Nanobody design against an Mrr-like N-terminal domain protein

The target is a restriction system protein from Hyphomicrobiales that contains an Mrr-like N-terminal domain, and the sequence used here may be just one domain of it. The binder is a 112-residue nanobody (VHH), numbered sequentially along its chain.

Target sequence: MVNQNRTRETDLVDPALALIAKYGDEDLGLEISILARKLRELVNPTAADLLPLKGRKDDRLSQVIRNLVSHRTLEKKGLATYRTGESLVRGSYVLTEIGKASVKKSWANKLK

Starting nanobody: EVQLVESGGGLVQAGGSLRLSCVASGIISSVNYMAWYRQPPGNERDWVATIAGSILRYADSVKGRFTVSRDNAKNTLYLQMNSLEPEDTATYYCWDFLTDIWGQGTLVTVSS

Co-folded model of the target and the binder:
Amino acid sequence: MVNQNRTRETDLVDPALALIAKYGDEDLGLEISILARKLRELVNPTAADLLPLKGRKDDRLSQVIRNLVSHRTLEKKGLATYRTGESLVRGSYVLTEIGKASVKKSWANKLK
Amino acid sequence: EVQLVESGGGLVQAGGSLRLSCVASGIISSVNYMAWYRQPPGNERDWVATIAGSILRYADSVKGRFTVSRDNAKNTLYLQMNSLEPEDTATYYCWDFLTDIWGQGTLVTVSS
């Protein structure tokens, strides 16, 4: 079945950019905790994503989302900048111009 | 102004196939982050499939029978529906994630 395996960190890049574009403030971006909640909703978790983690109250998808942030994946790709400040509990992402363009880029017509 | 237009619905015998189209226009400049939903007569709207960048997800009830694709030059999302069953009878809607805009729907009736 196509795309019914567990969600990988690289799968989250484009959905994350779309969420930051849709819900983020132009200057302040989108807070990490809000991004995480919305990522879960947008990707429609698979059964493999929902497997619980030993010693935690959340699942494998939650771990993949945390890895997206901790590995600085969006920053390393030049797609977003990480922002902190007195009003931010966990920090936020603001799209770069490259990130904004990536949300609008053409994708392959046939999906694999 | 109409921003999403579904078409391709109709009456088909069980076991048959239909291809639905969803043409985006106006402020919906791409079909990169879209979903198909359906509303069976007298029932709630059900999720069918999601495309979010490179991610494809399908409801369990349609996996293996339905395929999402797109044609970026025409700004059009497709739903190829094979092996149709009477339970697939519904009005089918496309939805754009970035704008929260819904199409008007196209009716699919599957006869036994």

The site is a largely helical surface with adjoining loops. It includes the target's helical residues D11, D14, P15, A18, L19, K22 and Y23, along with L42, V43 and the loop residues T7, N44 and T46. Every structure here, and every gain, loss or tie, is a computed estimate rather than a measurement. Each candidate is made from, and compared with, the best design so far, called the parent sequence.

Candidate 1. With L56S/F97W, the complex is predicted to be far more loosely bound. In the parent sequence, F97 of CDR3 lies against target A18, L19, K22, Y23 and L42, and its backbone hydrogen-bonds to K22. L56 of CDR2 has no steady target contact. The candidate cannot be placed reliably on the target. Tryptophan may be too large for this patch, although L56S could also contribute.

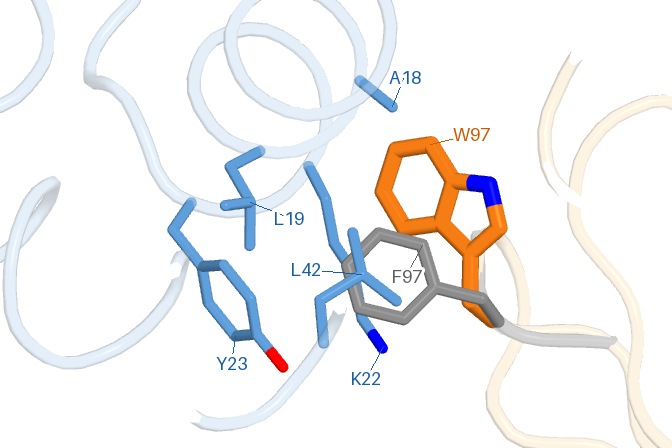
F97W laid onto the parent pose near target A18, L19, K22, Y23 and L42, with the old side chain gray, the new one orange and the target's residues blue. These views use one predicted model apiece and draw its polar contacts as dashes; the discussion ignores those that don't recur across predictions.

Candidate 2. L98R is expected to weaken the complex greatly. L98 of CDR3 rests on target A18, and the arginine version has no dependable docked position. Putting a positive charge on a nonpolar spot close to target K22 is a plausible cause.

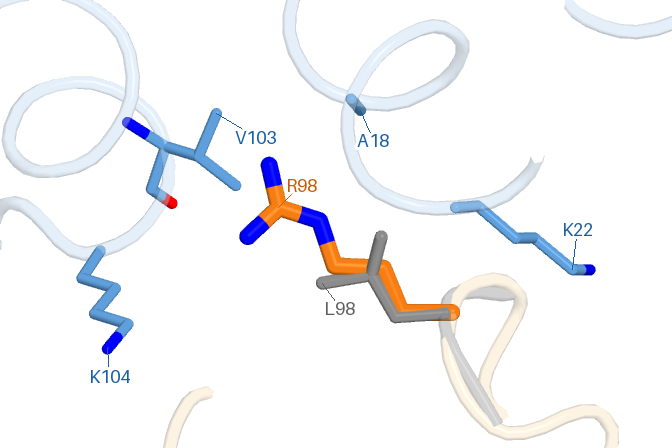
L98R overlaid on the parent pose, with target A18, K22, V103 and K104.

Candidate 3. For Y33H/G53I, predicted binding goes down sharply. Y33 of CDR1 covers target D14 and A18 and hydrogen-bonds to the D14 backbone, while G53 of CDR2 makes no lasting contact. No trustworthy pose emerges. Histidine shortens the reach of position 33 and isoleucine adds bulk where there was no side chain, so either could be responsible.

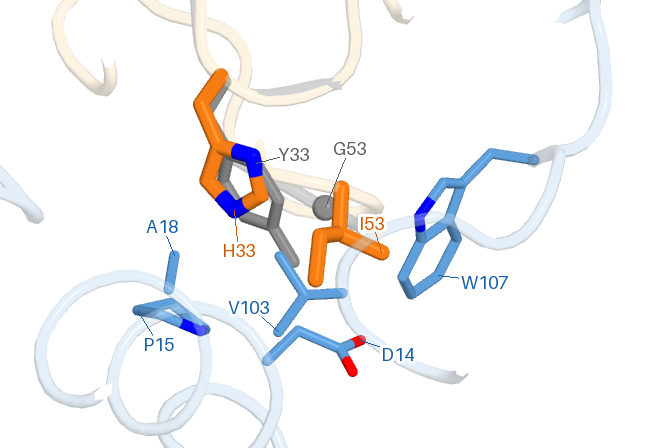
Y33H/G53I overlaid on the parent pose, with target D14, P15, A18, V103 and W107.

Candidate 4. With F97Y, the modelled complex seems far more loosely bound. The mutation adds only a hydroxyl, yet the placement on the target becomes uncertain. The parent's ring sits among nonpolar groups, including target L19 and L42, where a hydroxyl may find neither room nor a hydrogen-bond partner.

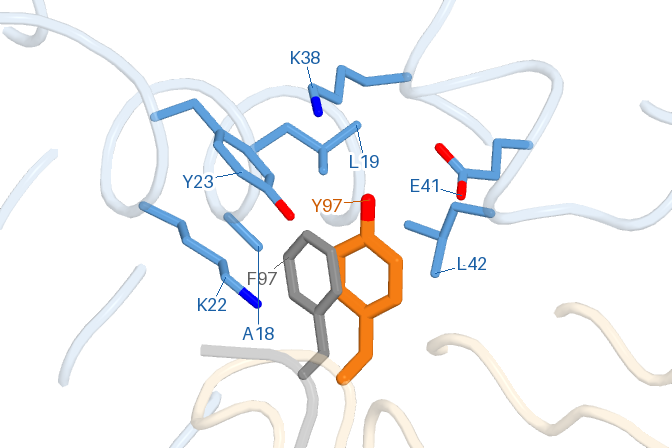
F97Y with target A18, L19, K22, Y23 and L42.

Candidate 5. D100S is expected to leave the strength of the complex about unchanged. D100 of CDR3 forms a salt bridge with target K22, and serine keeps no steady contact. The nanobody shifts: Y33 trades target D14 for P15 and L42, while F97 gains target E41 but loses A18 and its backbone hydrogen bond to K22. The salt bridge appears dispensable here, perhaps because the new contacts compensate. The mutation is not kept.

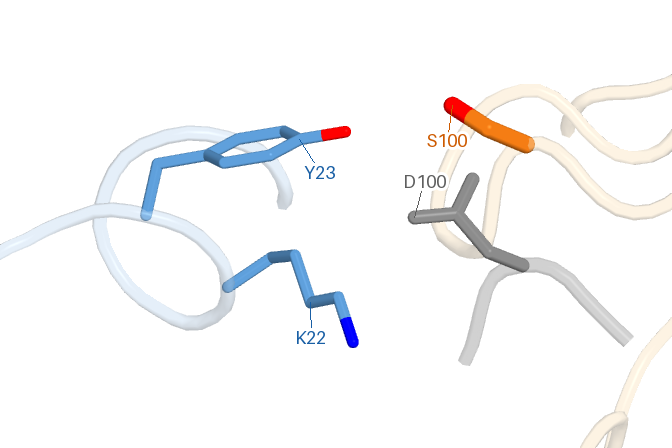
D100S beside target K22 and Y23.

Candidate 6. For N32S/D100Y, computed binding drops steeply. N32 of CDR1 has no steady hold on the target, and the candidate yields no reliable pose. Since serine is tolerated at position 100, losing the salt bridge to target K22 is unlikely to be the whole explanation. The bulk of tyrosine or the change in CDR1 may matter more.

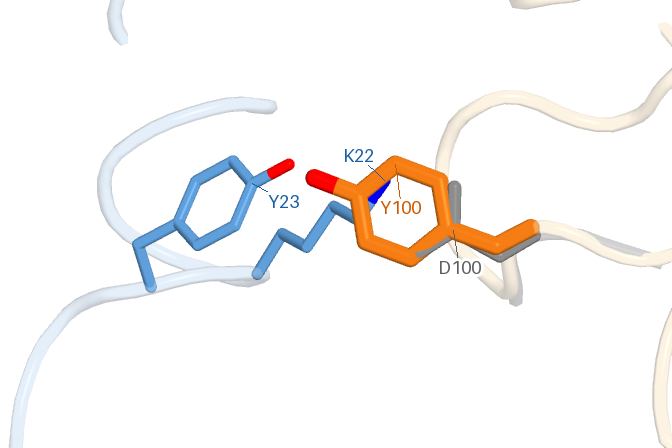
D100Y overlaid on the parent pose, beside target K22 and Y23.

Candidate 7. With Y58H/D100Y, the complex is predicted to be much more loosely bound. Y58 of CDR2 does not engage the target steadily in the parent, and again no convincing pose appears. D100Y is shared with candidate 6, which casts suspicion on a large ring next to target K22, but it is not tested alone.

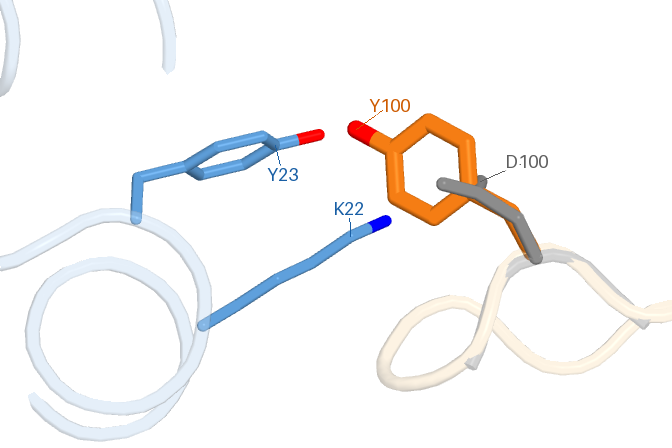
D100Y from candidate 7 overlaid on the parent pose, with target K22 and Y23.

Candidate 8. A52M/G53L is expected to weaken the complex greatly. A52 of CDR2 only grazes target P15 and L42, and G53 has no steady contact. With both enlarged, the docking is unresolved. This part of the loop may lie too near the target helix for long side chains, or it may need glycine to hold its shape.

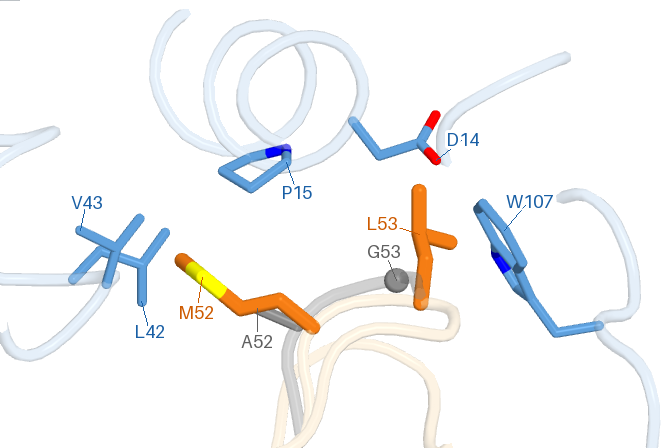
A52M/G53L overlaid on the parent pose, with target D14, P15, L42, V43 and W107.

Candidate 9. For S54K/L56V, predicted binding falls a long way, and no reliable pose remains. Neither of these CDR2 residues makes steady contact with the target in the parent, so the contacts do not explain the result.

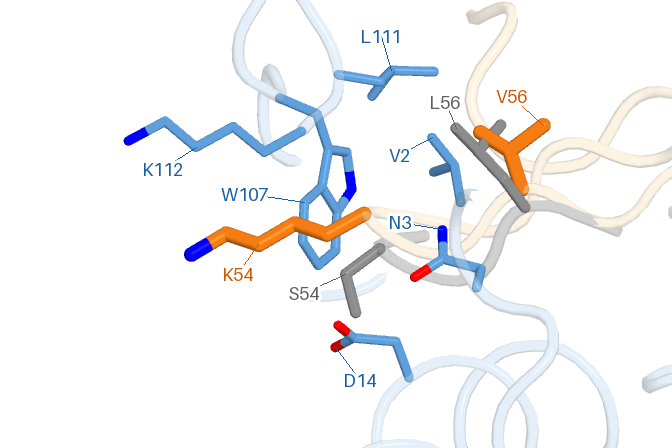
S54K/L56V overlaid on the parent pose, with target V2, N3, D14 and W107.

Candidate 10. With Y33N/S54F, the modelled complex seems far looser. Asparagine removes the ring that lies over target D14 and A18, while phenylalanine puts a large group at a CDR2 position with no steady contact. The candidate has no well-defined placement, and the effects of the two mutations cannot be separated.

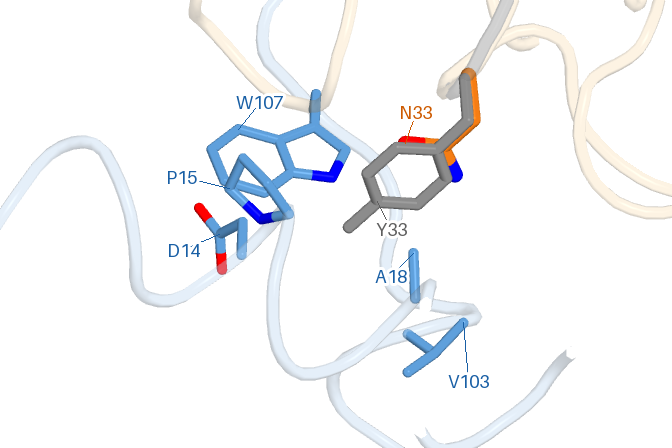
Y33N overlaid on the parent pose, with target D14, P15, A18, V103 and W107.

Candidate 11. I55M is expected to strengthen the complex greatly. In CDR2, isoleucine touches target D11 and V43, whereas methionine touches D11 and P15, and the nanobody settles into a shifted position. A52 now rests on target P15, the S54 backbone hydrogen-bonds to target D14, and Y33 reaches target V103. In exchange, Y33 loses its hydrogen bond to the D14 backbone, and R57 loses its bond to the target V43 backbone and its packing against N44. The flexible, unbranched methionine probably lets CDR2 sit better against the helix. This candidate becomes the parent sequence.

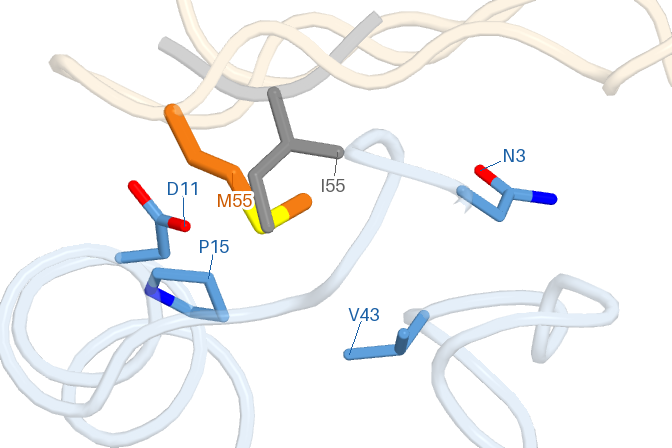
I55M with target N3, D11, P15 and V43.

Candidate 12. For R57H, computed binding goes down sharply. In the new parent, R57 of CDR2 hydrogen-bonds to target N5, T7 and T46 and to the backbone of N5 and R6. It also lies along R6 and T7 and forms a salt bridge with target D49. With histidine there is no dependable pose. Being shorter and mostly uncharged, it presumably cannot sustain this polar network.

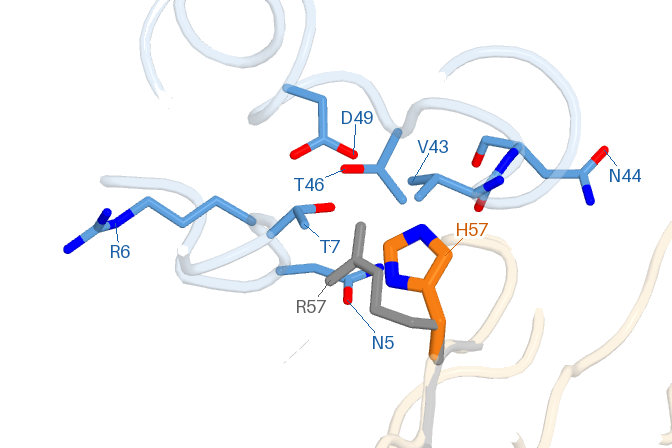
R57H overlaid on the parent pose, with target N5, R6, T7, T46 and D49.

Candidate 13. With F97Y, now on the M55 parent, the complex is predicted to be more loosely bound. This time a pose is retained. Tyrosine keeps the contacts with target L19, K22 and L42 and the backbone hydrogen bond to K22, but loses A18 and Y23. The penalty is milder than in candidate 4, and both results suggest that the hydroxyl fits this patch poorly.

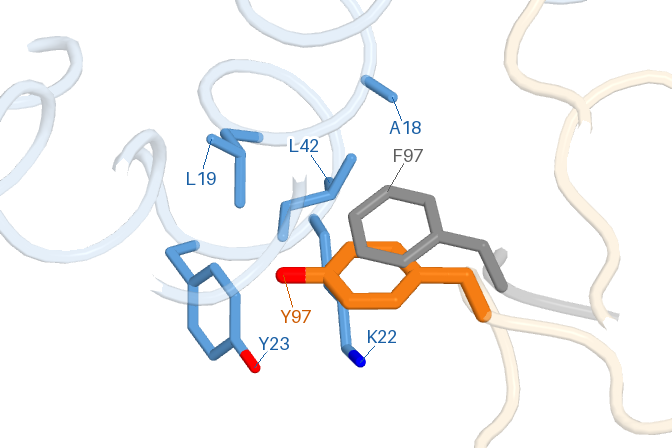
F97Y with target A18, L19, K22, Y23 and L42.

Candidate 14. F97W/L98Q is expected to weaken the complex greatly. In this parent, F97 occupies its usual patch and L98 leans on target V103 and K105. The candidate cannot be docked with confidence. An oversized ring at 97 and a polar group at 98 are both plausible causes, and the result does not distinguish them.

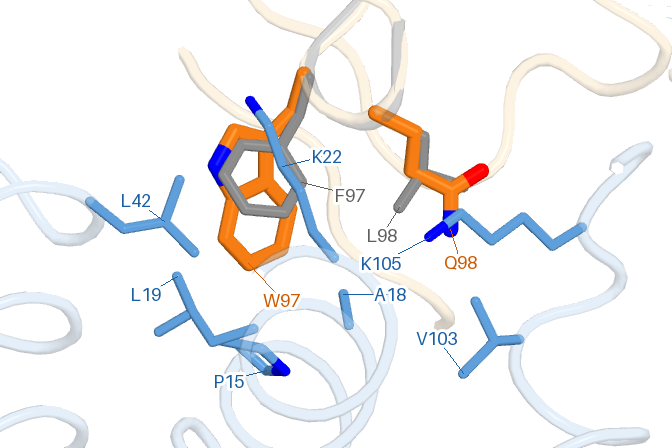
F97W/L98Q overlaid on the parent pose, with target A18, L19, K22, L42, V103 and K105.

Candidate 15. For S30N, predicted binding stays about where it is. S30 of CDR1 just brushes target K104, and asparagine makes no steady contact. The position appears to lie at the rim of the interface, where swapping small polar residues matters little. The mutation is not carried forward.

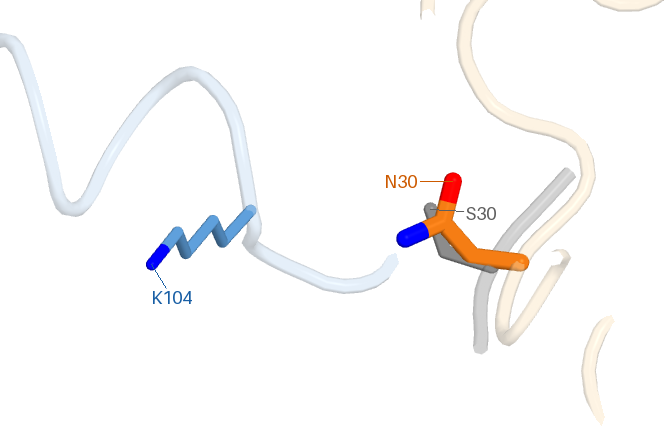
S30N near target K104.

Candidate 16. With Y33F/L98F, the modelled complex seems more tightly bound. F33 stays on target D14 and A18 but lets go of V103. Dropping the hydroxyl probably costs little, since its position has already lost the hydrogen bond to the D14 backbone. F98 keeps target V103, gives up K105, and adds A18, K22 and W107. Elsewhere, R57 regains its hydrogen bond to the target V43 backbone, while losing its bonds to N5 and its packing against R6. The broader nonpolar coverage of F98 is a likely contributor, but neither mutation is tested alone. Both join the parent sequence.

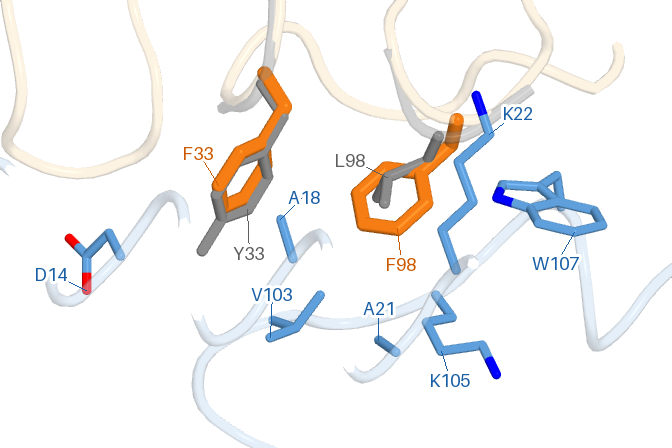
Y33F/L98F with target D14, A18, K22, V103, K105 and W107.

Candidate 17. G53Y is expected to weaken the complex greatly. Glycine only skims target D14, whereas tyrosine presses against D14, P15 and A18, and the nanobody moves. F33 and M55 pick up target L42, and framework W47 trades target N44 for P45. F33 loses target D14, and the S54 backbone loses its hydrogen bond to that residue. The new ring seems to push CDR2 out of a better arrangement, so added contact at one position need not help the whole interface.

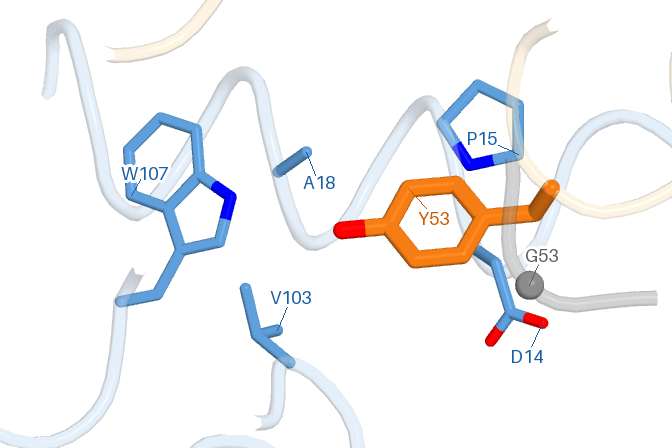
G53Y with target D14, P15, A18, V103 and W107.

Candidate 18. For S30N/M55I, computed binding drops steeply. Position 30 stays marginal, moving from a light touch on target S106 to one on V103 and K104. Isoleucine at 55 keeps target D11 but returns from P15 to V43, and the pose shifts. A52 moves from target P15 to L42, F33 picks up P15, and S54 exchanges its hydrogen bonds to target D14 for one to D11. S30N is about neutral in candidate 15, and M55I reverses the mutation of candidate 11, so the loss of methionine is the likelier cause.

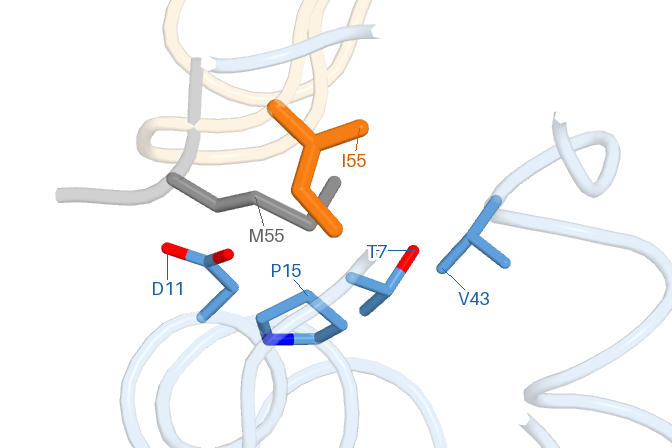
M55I with target T7, D11, P15 and V43.

The best design overall is candidate 16, which carries Y33F/I55M/L98F. It is predicted to bind far better than the starting nanobody, and its interface is modelled with confidence.

Final sequence: EVQLVESGGGLVQAGGSLRLSCVASGIISSVNFMAWYRQPPGNERDWVATIAGSMLRYADSVKGRFTVSRDNAKNTLYLQMNSLEPEDTATYYCWDFFTDIWGQGTLVTVSS

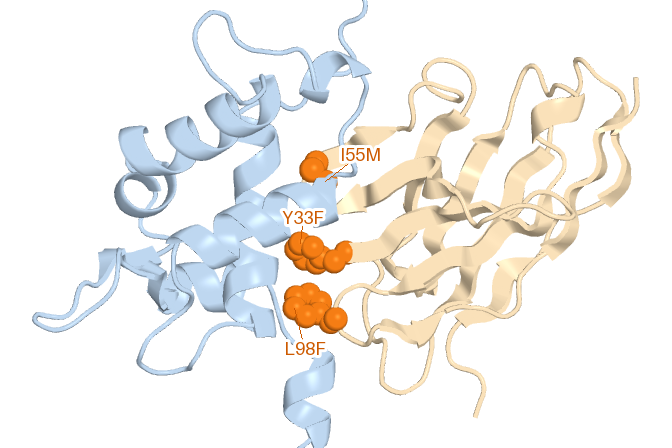
The whole final complex, with the target pale blue, the binder pale orange and the side chains that differ from the start as orange spheres.

Against this target, the predictions favor a nonpolar, aromatic core. Phenylalanine at binder position 97 suits the patch formed by target A18, L19, K22, Y23 and L42. Phenylalanines at 98 and 33 are favored as a pair, with F98 spanning target A18, K22, V103 and W107 and F33 covering D14 and A18. In CDR2, they favor methionine at 55 against target D11 and P15, next to a compact A52, G53 and S54, with the serine hydrogen-bonding to target D14.

At the polar edge, the predictions favor arginine at 57, which in the final design forms a salt bridge with target D49 and hydrogen-bonds to T7 and the backbone of V43 and N44. Binder W47, Y58, D60 and K63 add contacts around target N5 and N44 to A47, though none is varied alone. Position 30 tolerates asparagine and position 100 tolerates serine, with no predicted gain.

The clearest things to avoid are tyrosine at 97 or 53, arginine at 98, histidine at 57 and isoleucine at 55. Tryptophan at 97, tyrosine at 100, smaller polar residues at 33 and other large side chains at 52 to 54 are also disfavored in the predictions, but that evidence comes only from paired mutations.